Biochemist: The target is a glutaredoxin family protein from Trinickia: MDASRAPRLTLYGRAWCHLCDDMRAELEPLLAEFGAQVTLVDVDTDPVLEALYNELVPVLVCEGVELCHYRLDAARVRAALAIRAARI

The starting binder is a nanobody, numbered sequentially along its chain: QVQLQESGGGLVQAGGSLRLSCAGSGRTLSDYIMAWFRQAPGKEREFVSSISWDGGRTVYRDSVKGRFTIARDNAANAVYLQMNSLKPEDTAVYYCAAYHAAEKRSYWGQGTQVTVSS

Backbone model:
């Protein structure tokens, strides 16, 4: 399986963040369903990233498009993953 | 690596306007979160404005809200900061910055001086 073609998500969050932990946990079954991966990024590691997302974490992004923040929007995430899975 | 070059700074009287440009080379800026920071002599560098990859989310420091507008033109590989109603406290070197998610790092330009006289 070519991992470079699997749907890729990025979850912007920070340490000691219960909403971030909740979103990660809720995201796992969707990742498994679509064979997708998520990269976790701590917004406090970069001043440009912090400037954009500081008060919004957790933020879930797919290929530069924000899908949801604070809480998982499972329908929107599923739709985005389904579109990517159907792409040739 | 992306290279960033700011331009458009200069001397302007209070109440005036300037438009800063940040040109990218080496990489397309569409892959980056873009931001403007500024630093006045003897002060720490401070955030001014940021814009997401597609332009869908913009953030402004409170003191510039309503006066400054960030915009990106991915076809021109550039980011702009329109600065209106300028005040002497806006005097600083303005830096363009770009964050790349896959590399997990930021790149910075060398800055352009903005001086607002009263």

Where does it sit?

Structural biologist: Mainly on a helical, largely hydrophobic stretch of the target, from P47 to L56. The binder's I33, A35, F37 and Y99 gather around target V48, and its I33, S50, S52 and V59 around target L52. At the edges, binder S106 hydrogen-bonds to target D46, and binder R57 forms a salt bridge with target E66. All structures and outcomes here are model predictions, plausible but untested by experiment.

Biochemist: What does A101T/K104R do in the binder's CDR3?

Structural biologist: Predicted affinity rises, and both mutations are kept. A101 only grazes target Y12, whereas threonine rests against it and forms a hydrogen bond. K104 skims target T39 and V41, while arginine bonds to the target's backbone at L40. Either new bond could explain the gain.

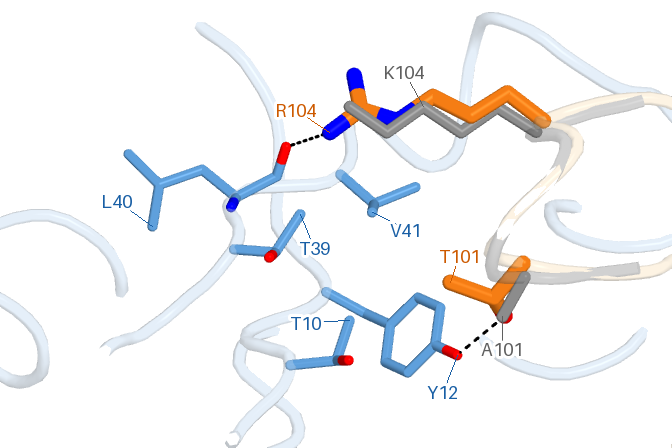
A101T/K104R near target Y12 and T39 to V41, with old side chains gray, new ones orange and target residues blue. Each close-up shows one of several predicted models, with close polar atoms joined by dashes; the description keeps to bonds found in a majority of the models.

Biochemist: And R104N/S106Y on top of that?

Structural biologist: Predicted binding is greatly reduced, and the mutant has no reliable placement on the target. Asparagine may be too short for R104's bond to target L40, and tyrosine too bulky where S106 bonds to target D46. The previous design stays.

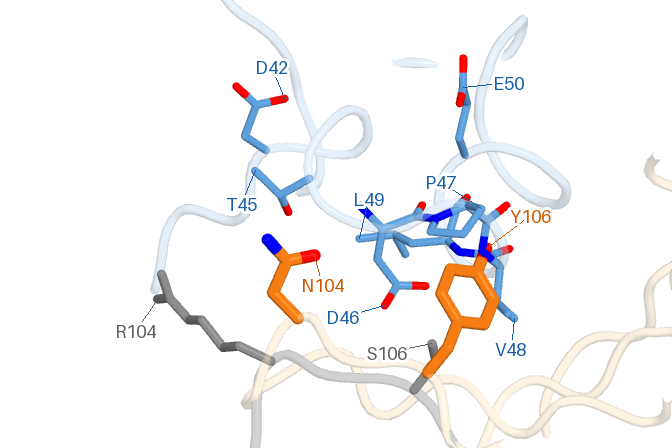
R104N/S106Y laid onto the earlier pose, near target D46, P47 and V48.

Biochemist: What about W53Q/Y99F?

Structural biologist: This mutant ranks higher and becomes the best design so far. In CDR2, W53 lies against target Y12, Y53, V61 and G64; glutamine keeps only G64. In CDR3, phenylalanine retains tyrosine's contacts with target D46, V48 and L49, and dropping the hydroxyl may suit that mostly nonpolar spot. Binder R57 also gains a hydrogen bond to target H69. Neither mutation can be credited alone.

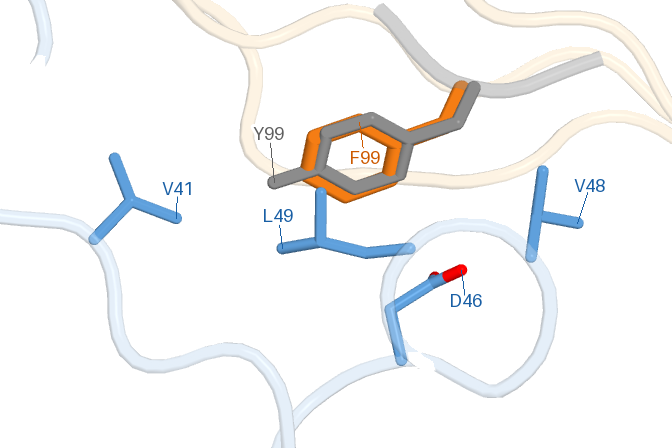
Y99F beside target D46, V48 and L49.

Biochemist: How does A97V fare, at the base of CDR3?

Structural biologist: It ranks far lower, so alanine stays. A97 just brushes target V48, and with valine the model cannot settle on a complex. There is probably no room for the extra methyl groups.

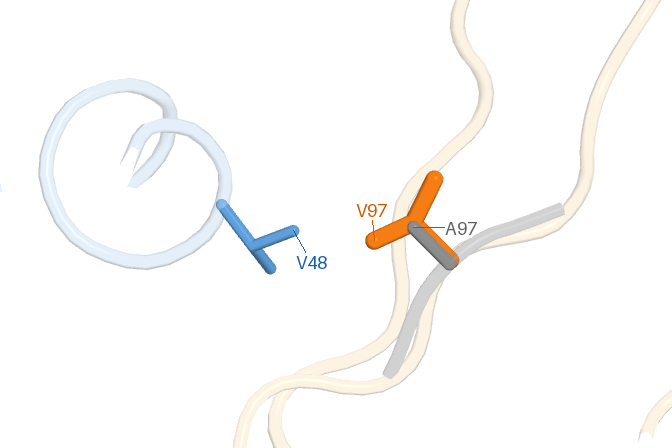
A97V laid onto the earlier pose, beside target V48.

Biochemist: What happens with Q53R/R104F?

Structural biologist: Predicted affinity falls sharply, with no trustworthy pose, and the pair is dropped. Binder Q53 rests on target G64, and R104 by now only skims target T39 to V41. Such light contacts do not explain so large a loss.

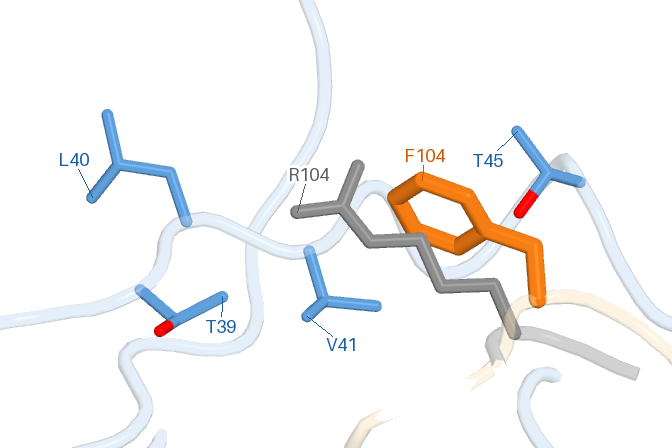
R104F laid onto the earlier pose, near target T39, L40 and V41.

Biochemist: And I33E/S50M?

Structural biologist: Predicted binding is again much reduced, and the docking is uncertain. I33, in CDR1, lies against target L52 and Y53, where a carboxylate would probably be poorly solvated. S50, in CDR2, hydrogen-bonds to the backbone of target A51, which methionine's side chain cannot do in the same way. Neither is kept.

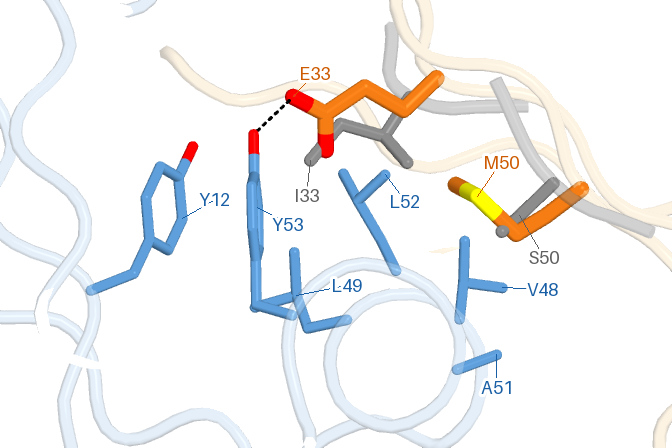
I33E/S50M near target A51, L52 and Y53.

Biochemist: What about I33L alone?

Structural biologist: It ranks far lower and is set aside. Leucine still meets target L52 and Y53, but binder S50 loses its hold on target A51, hydrogen bond included, and binder R57 leaves target L52. Moving the side chain's branch point seems to disturb how its neighbours fit the helix.

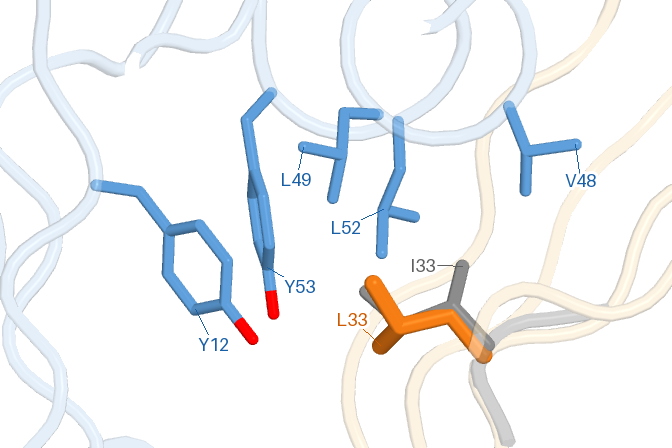
I33L beside target V48, L52 and Y53.

Biochemist: What does M34V do next door?

Structural biologist: Predicted affinity is higher, and V34 joins the best design so far. Methionine has no consistent contact with the target, and valine scarcely reaches target V48, so contacts do not explain the gain. This position usually faces a nanobody's core, so it may act by adjusting CDR1.

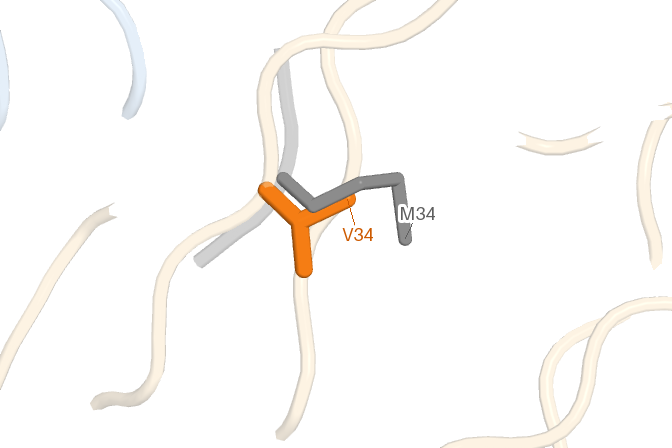
M34V, with no target residue close enough to be drawn.

Biochemist: And F99A?

Structural biologist: Predicted affinity drops steeply, so phenylalanine stays. Alanine still touches target V48 and L49 but no longer reaches D46, and binder R57 loses its bond to target H69. The ring probably fills space that a methyl group cannot.

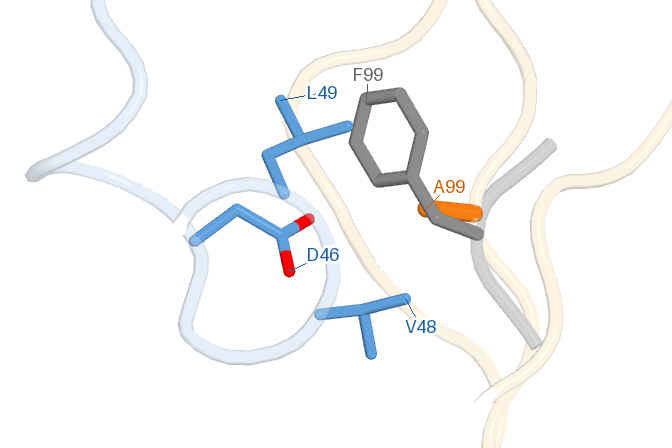
F99A beside target D46, V48 and L49.

Biochemist: How about I33V/R57W?

Structural biologist: The mutant ranks much lower and is discarded. Valine keeps isoleucine's contacts with target V48, L52 and Y53 and adds L49. Tryptophan still covers target L52 and L56, but arginine's salt bridge to E66 and hydrogen bond to H69 are gone, as is binder S50's bond to target A51. New bonds from binder Q53 to target Y12 and binder D54 to target G64 apparently do not compensate.

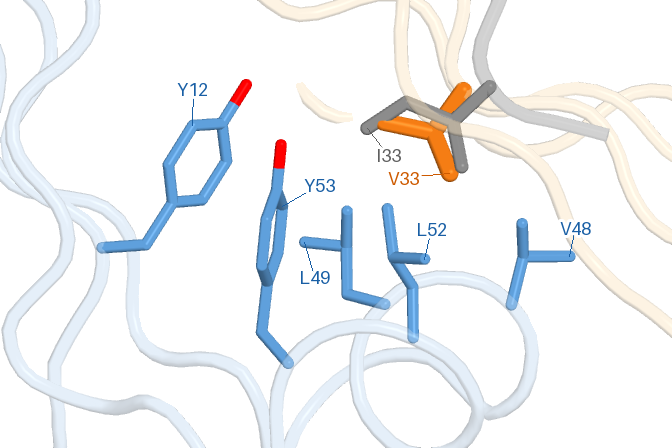
I33V among target V48, L49, L52 and Y53.

Biochemist: What does S106T do?

Structural biologist: Predicted binding is essentially unchanged, and serine is retained. Threonine preserves the hydrogen bond to target D46 and adds contact with target V48, while binder F37 loses its own contact there. A small hydroxyl side chain seems to serve in either form.

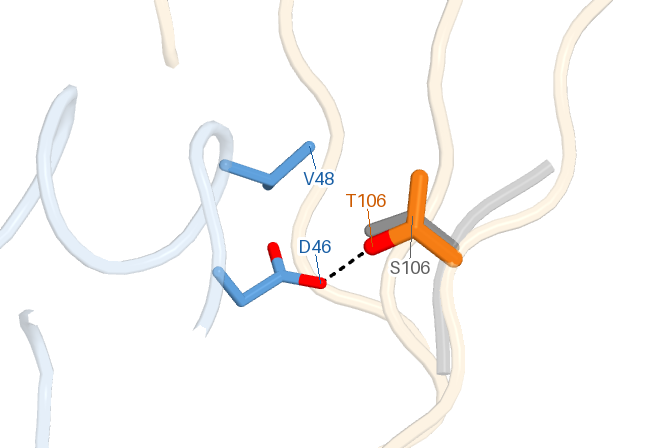
S106T beside target D46 and V48.

Biochemist: And I33L with V34 now in place?

Structural biologist: It ranks lower, so isoleucine stays. Leucine keeps target L52 and Y53 but trades V48 for Y12. Binder F37 also leaves target V48, and binder R57 leaves target L52. Although binder D54 gains contacts along target G64 to E66, the fit to the helix appears to matter more.

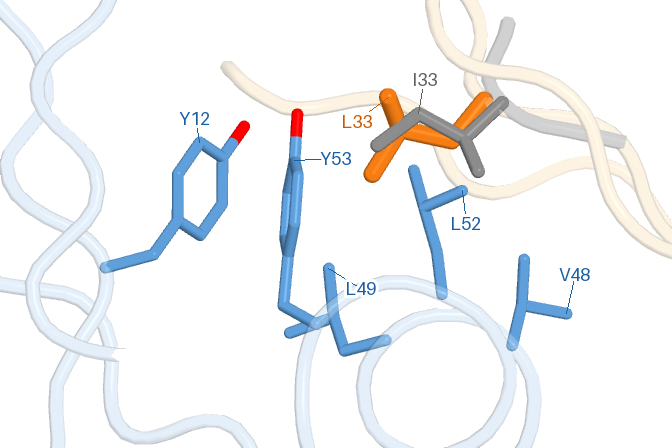
I33L among target Y12, V48, L52 and Y53.

Biochemist: What comes of A35I/I51W?

Structural biologist: Predicted affinity is far lower, and neither is kept. Binder A35 lightly touches target V48 and A51, whereas isoleucine presses on L52. Binder I51 grazes target L52, and tryptophan makes no lasting contact. The nanobody shifts, perhaps pushed by the added bulk, taking its I33 off target V48 and Y53 and breaking the bond from its S50 to target A51.

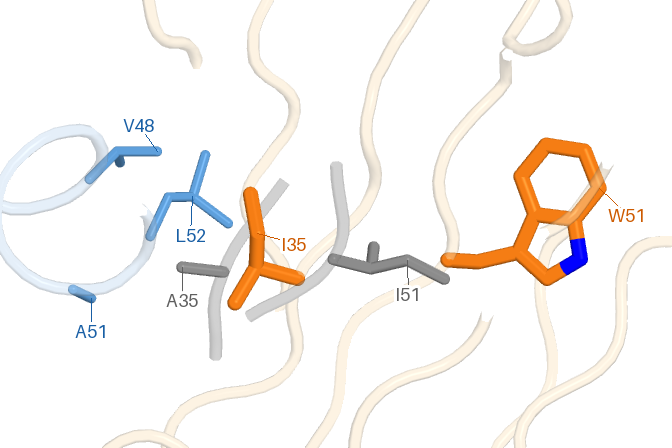
A35I/I51W near target V48, A51 and L52.

Biochemist: And R57K/S106D?

Structural biologist: Predicted binding is strongly reduced, with no dependable pose, so both are dropped. Lysine keeps the charge but may not bridge target E66 and H69 as arginine does. Aspartate would put a negative charge beside target D46, where serine offers a hydrogen bond. Either could be responsible.

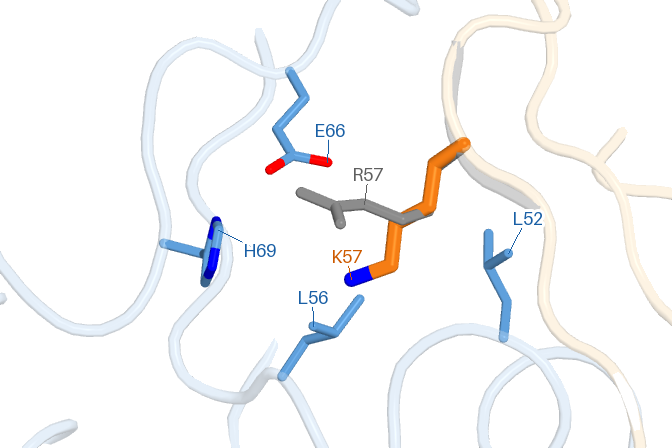
R57K laid onto the earlier pose, near target L56, E66 and H69.

Biochemist: What about S50W/Q53Y?

Structural biologist: This pair ranks far lower and is not carried forward. No convincing complex emerges. Binder S50 sits close against target A51 and L52, where tryptophan is unlikely to fit. Tyrosine replaces Q53 beside target G64, but the even larger tryptophan occupied that position in the starting design, so I suspect S50W more.

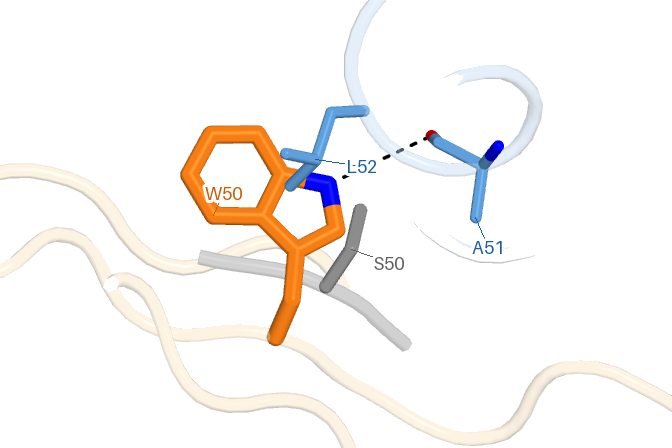
S50W beside target A51 and L52.

Biochemist: How does I33L/A35G do?

Structural biologist: Predicted affinity falls a long way, and the pair is rejected. Leucine again exchanges target V48 for Y12, and glycine, like alanine, hardly reaches V48. Binder S50 loses target A51, and binder R57 loses target L52. Both losses also occur with I33L alone, so glycine's share is unclear.

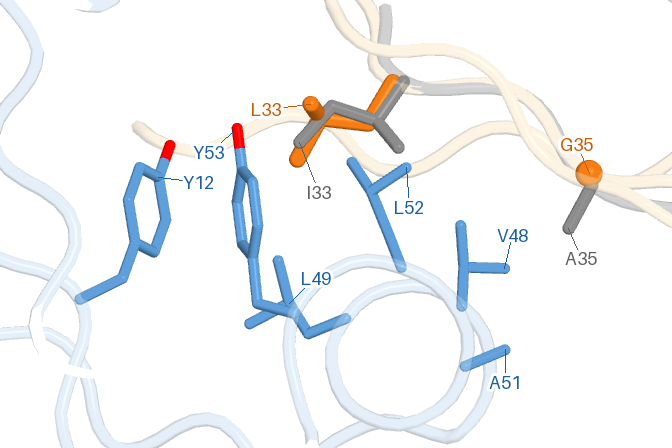
I33L/A35G near target V48, A51, L52 and Y53.

Biochemist: And I33L/Q53A?

Structural biologist: It also ranks far lower, leaving the best design so far in place. Leucine gives up target V48, alanine keeps only a faint touch on target G64, and binder S50 again loses its bond to target A51. Binder D54 settles against target G64 and V65, apparently without making up the difference.

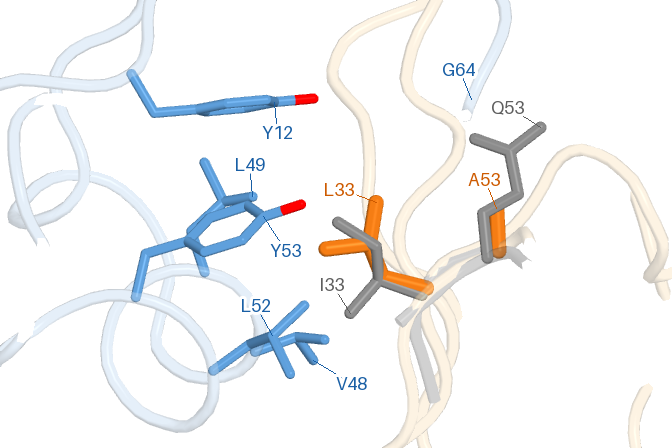
I33L/Q53A near target L52, Y53 and G64.

Biochemist: What happens with A35P/D54L?

Structural biologist: Predicted binding is heavily reduced, and both are discarded. The model cannot place this mutant with any certainty. Binder A35 only skims target V48 and A51, and D54 only skims target G64 to E66, so the damage may be internal: proline removes a backbone hydrogen-bond donor and could distort the nanobody's strand.

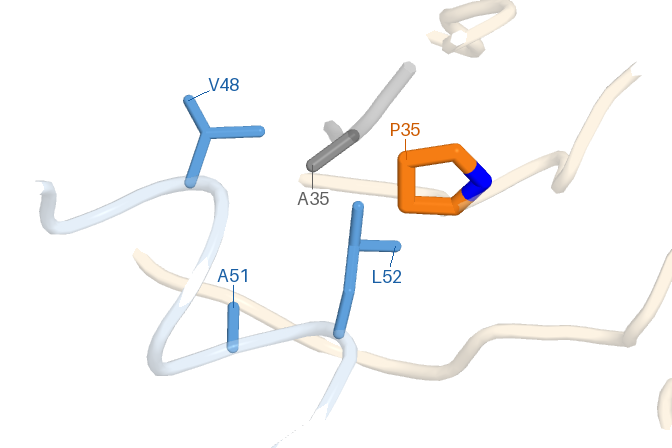
A35P near target V48, A51 and L52.

Biochemist: And D54N/R105E?

Structural biologist: Predicted affinity is lower, so neither is adopted. Asparagine keeps aspartate's faint contact with target G64 and V65 but not E66. Binder position 105 stays at the margin of target D46, and turning it from positive to negative may add repulsion, though the contacts reveal little.

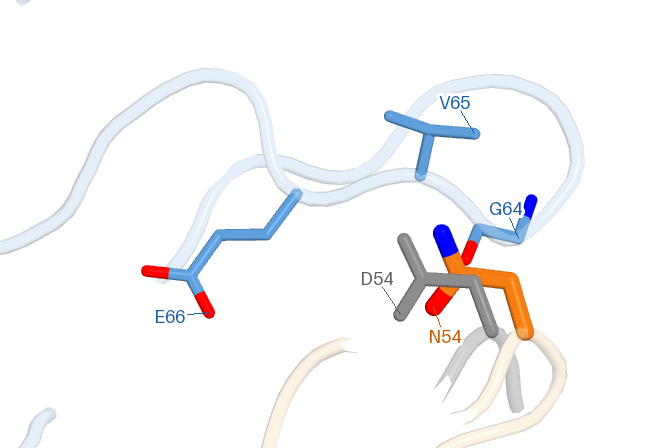
D54N near target G64, V65 and E66.

Biochemist: Which design comes out best overall?

Structural biologist: The one carrying M34V/W53Q/Y99F/A101T/K104R. It ranks far higher than the start, and its predicted interface is moderately confident. Its sequence is: QVQLQESGGGLVQAGGSLRLSCAGSGRTLSDYIVAWFRQAPGKEREFVSSISQDGGRTVYRDSVKGRFTIARDNAANAVYLQMNSLKPEDTAVYYCAAFHTAERRSYWGQGTQVTVSS

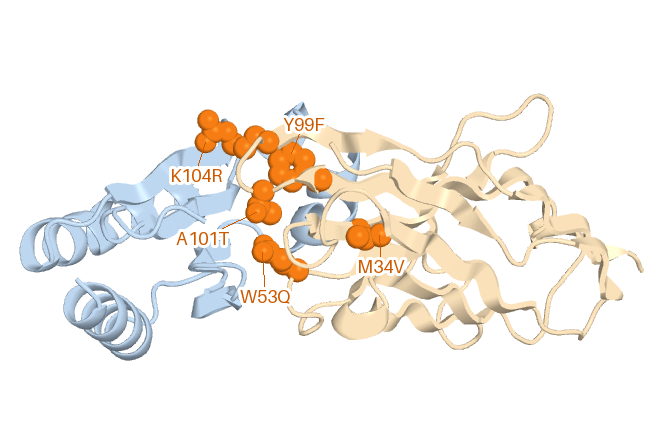
The whole final complex, with the target pale blue, the binder pale orange and side chains that differ from the start as orange spheres.

Biochemist: So what does this target want from a binder?

Structural biologist: The predictions favor a close hydrophobic fit around target V48, L49, L52 and Y53. That means isoleucine at binder position 33 and an aromatic ring at 99, supported by framework F37 and F47 and by CDR2's S52 and V59. Small residues are favored nearby: alanine at 35 and 97, and serine at 50, bonding to the backbone of target A51.

At the rim, they favor arginine at binder position 57, facing target E66 and H69, and serine or threonine at 106, facing target D46. Valine at 34 helps, probably indirectly, while Q53, T101 and R104 are supported only as members of pairs.

The predictions argue against leucine at 33, alanine at 99 and valine at 97. Less directly, since the evidence comes from paired mutations, they argue against bulk at 35 or 50, negative charge near target D46 or the hydrophobic patch, and giving up R57. Extra contacts along target G64 to E66 do not appear to repay a looser fit on the helix.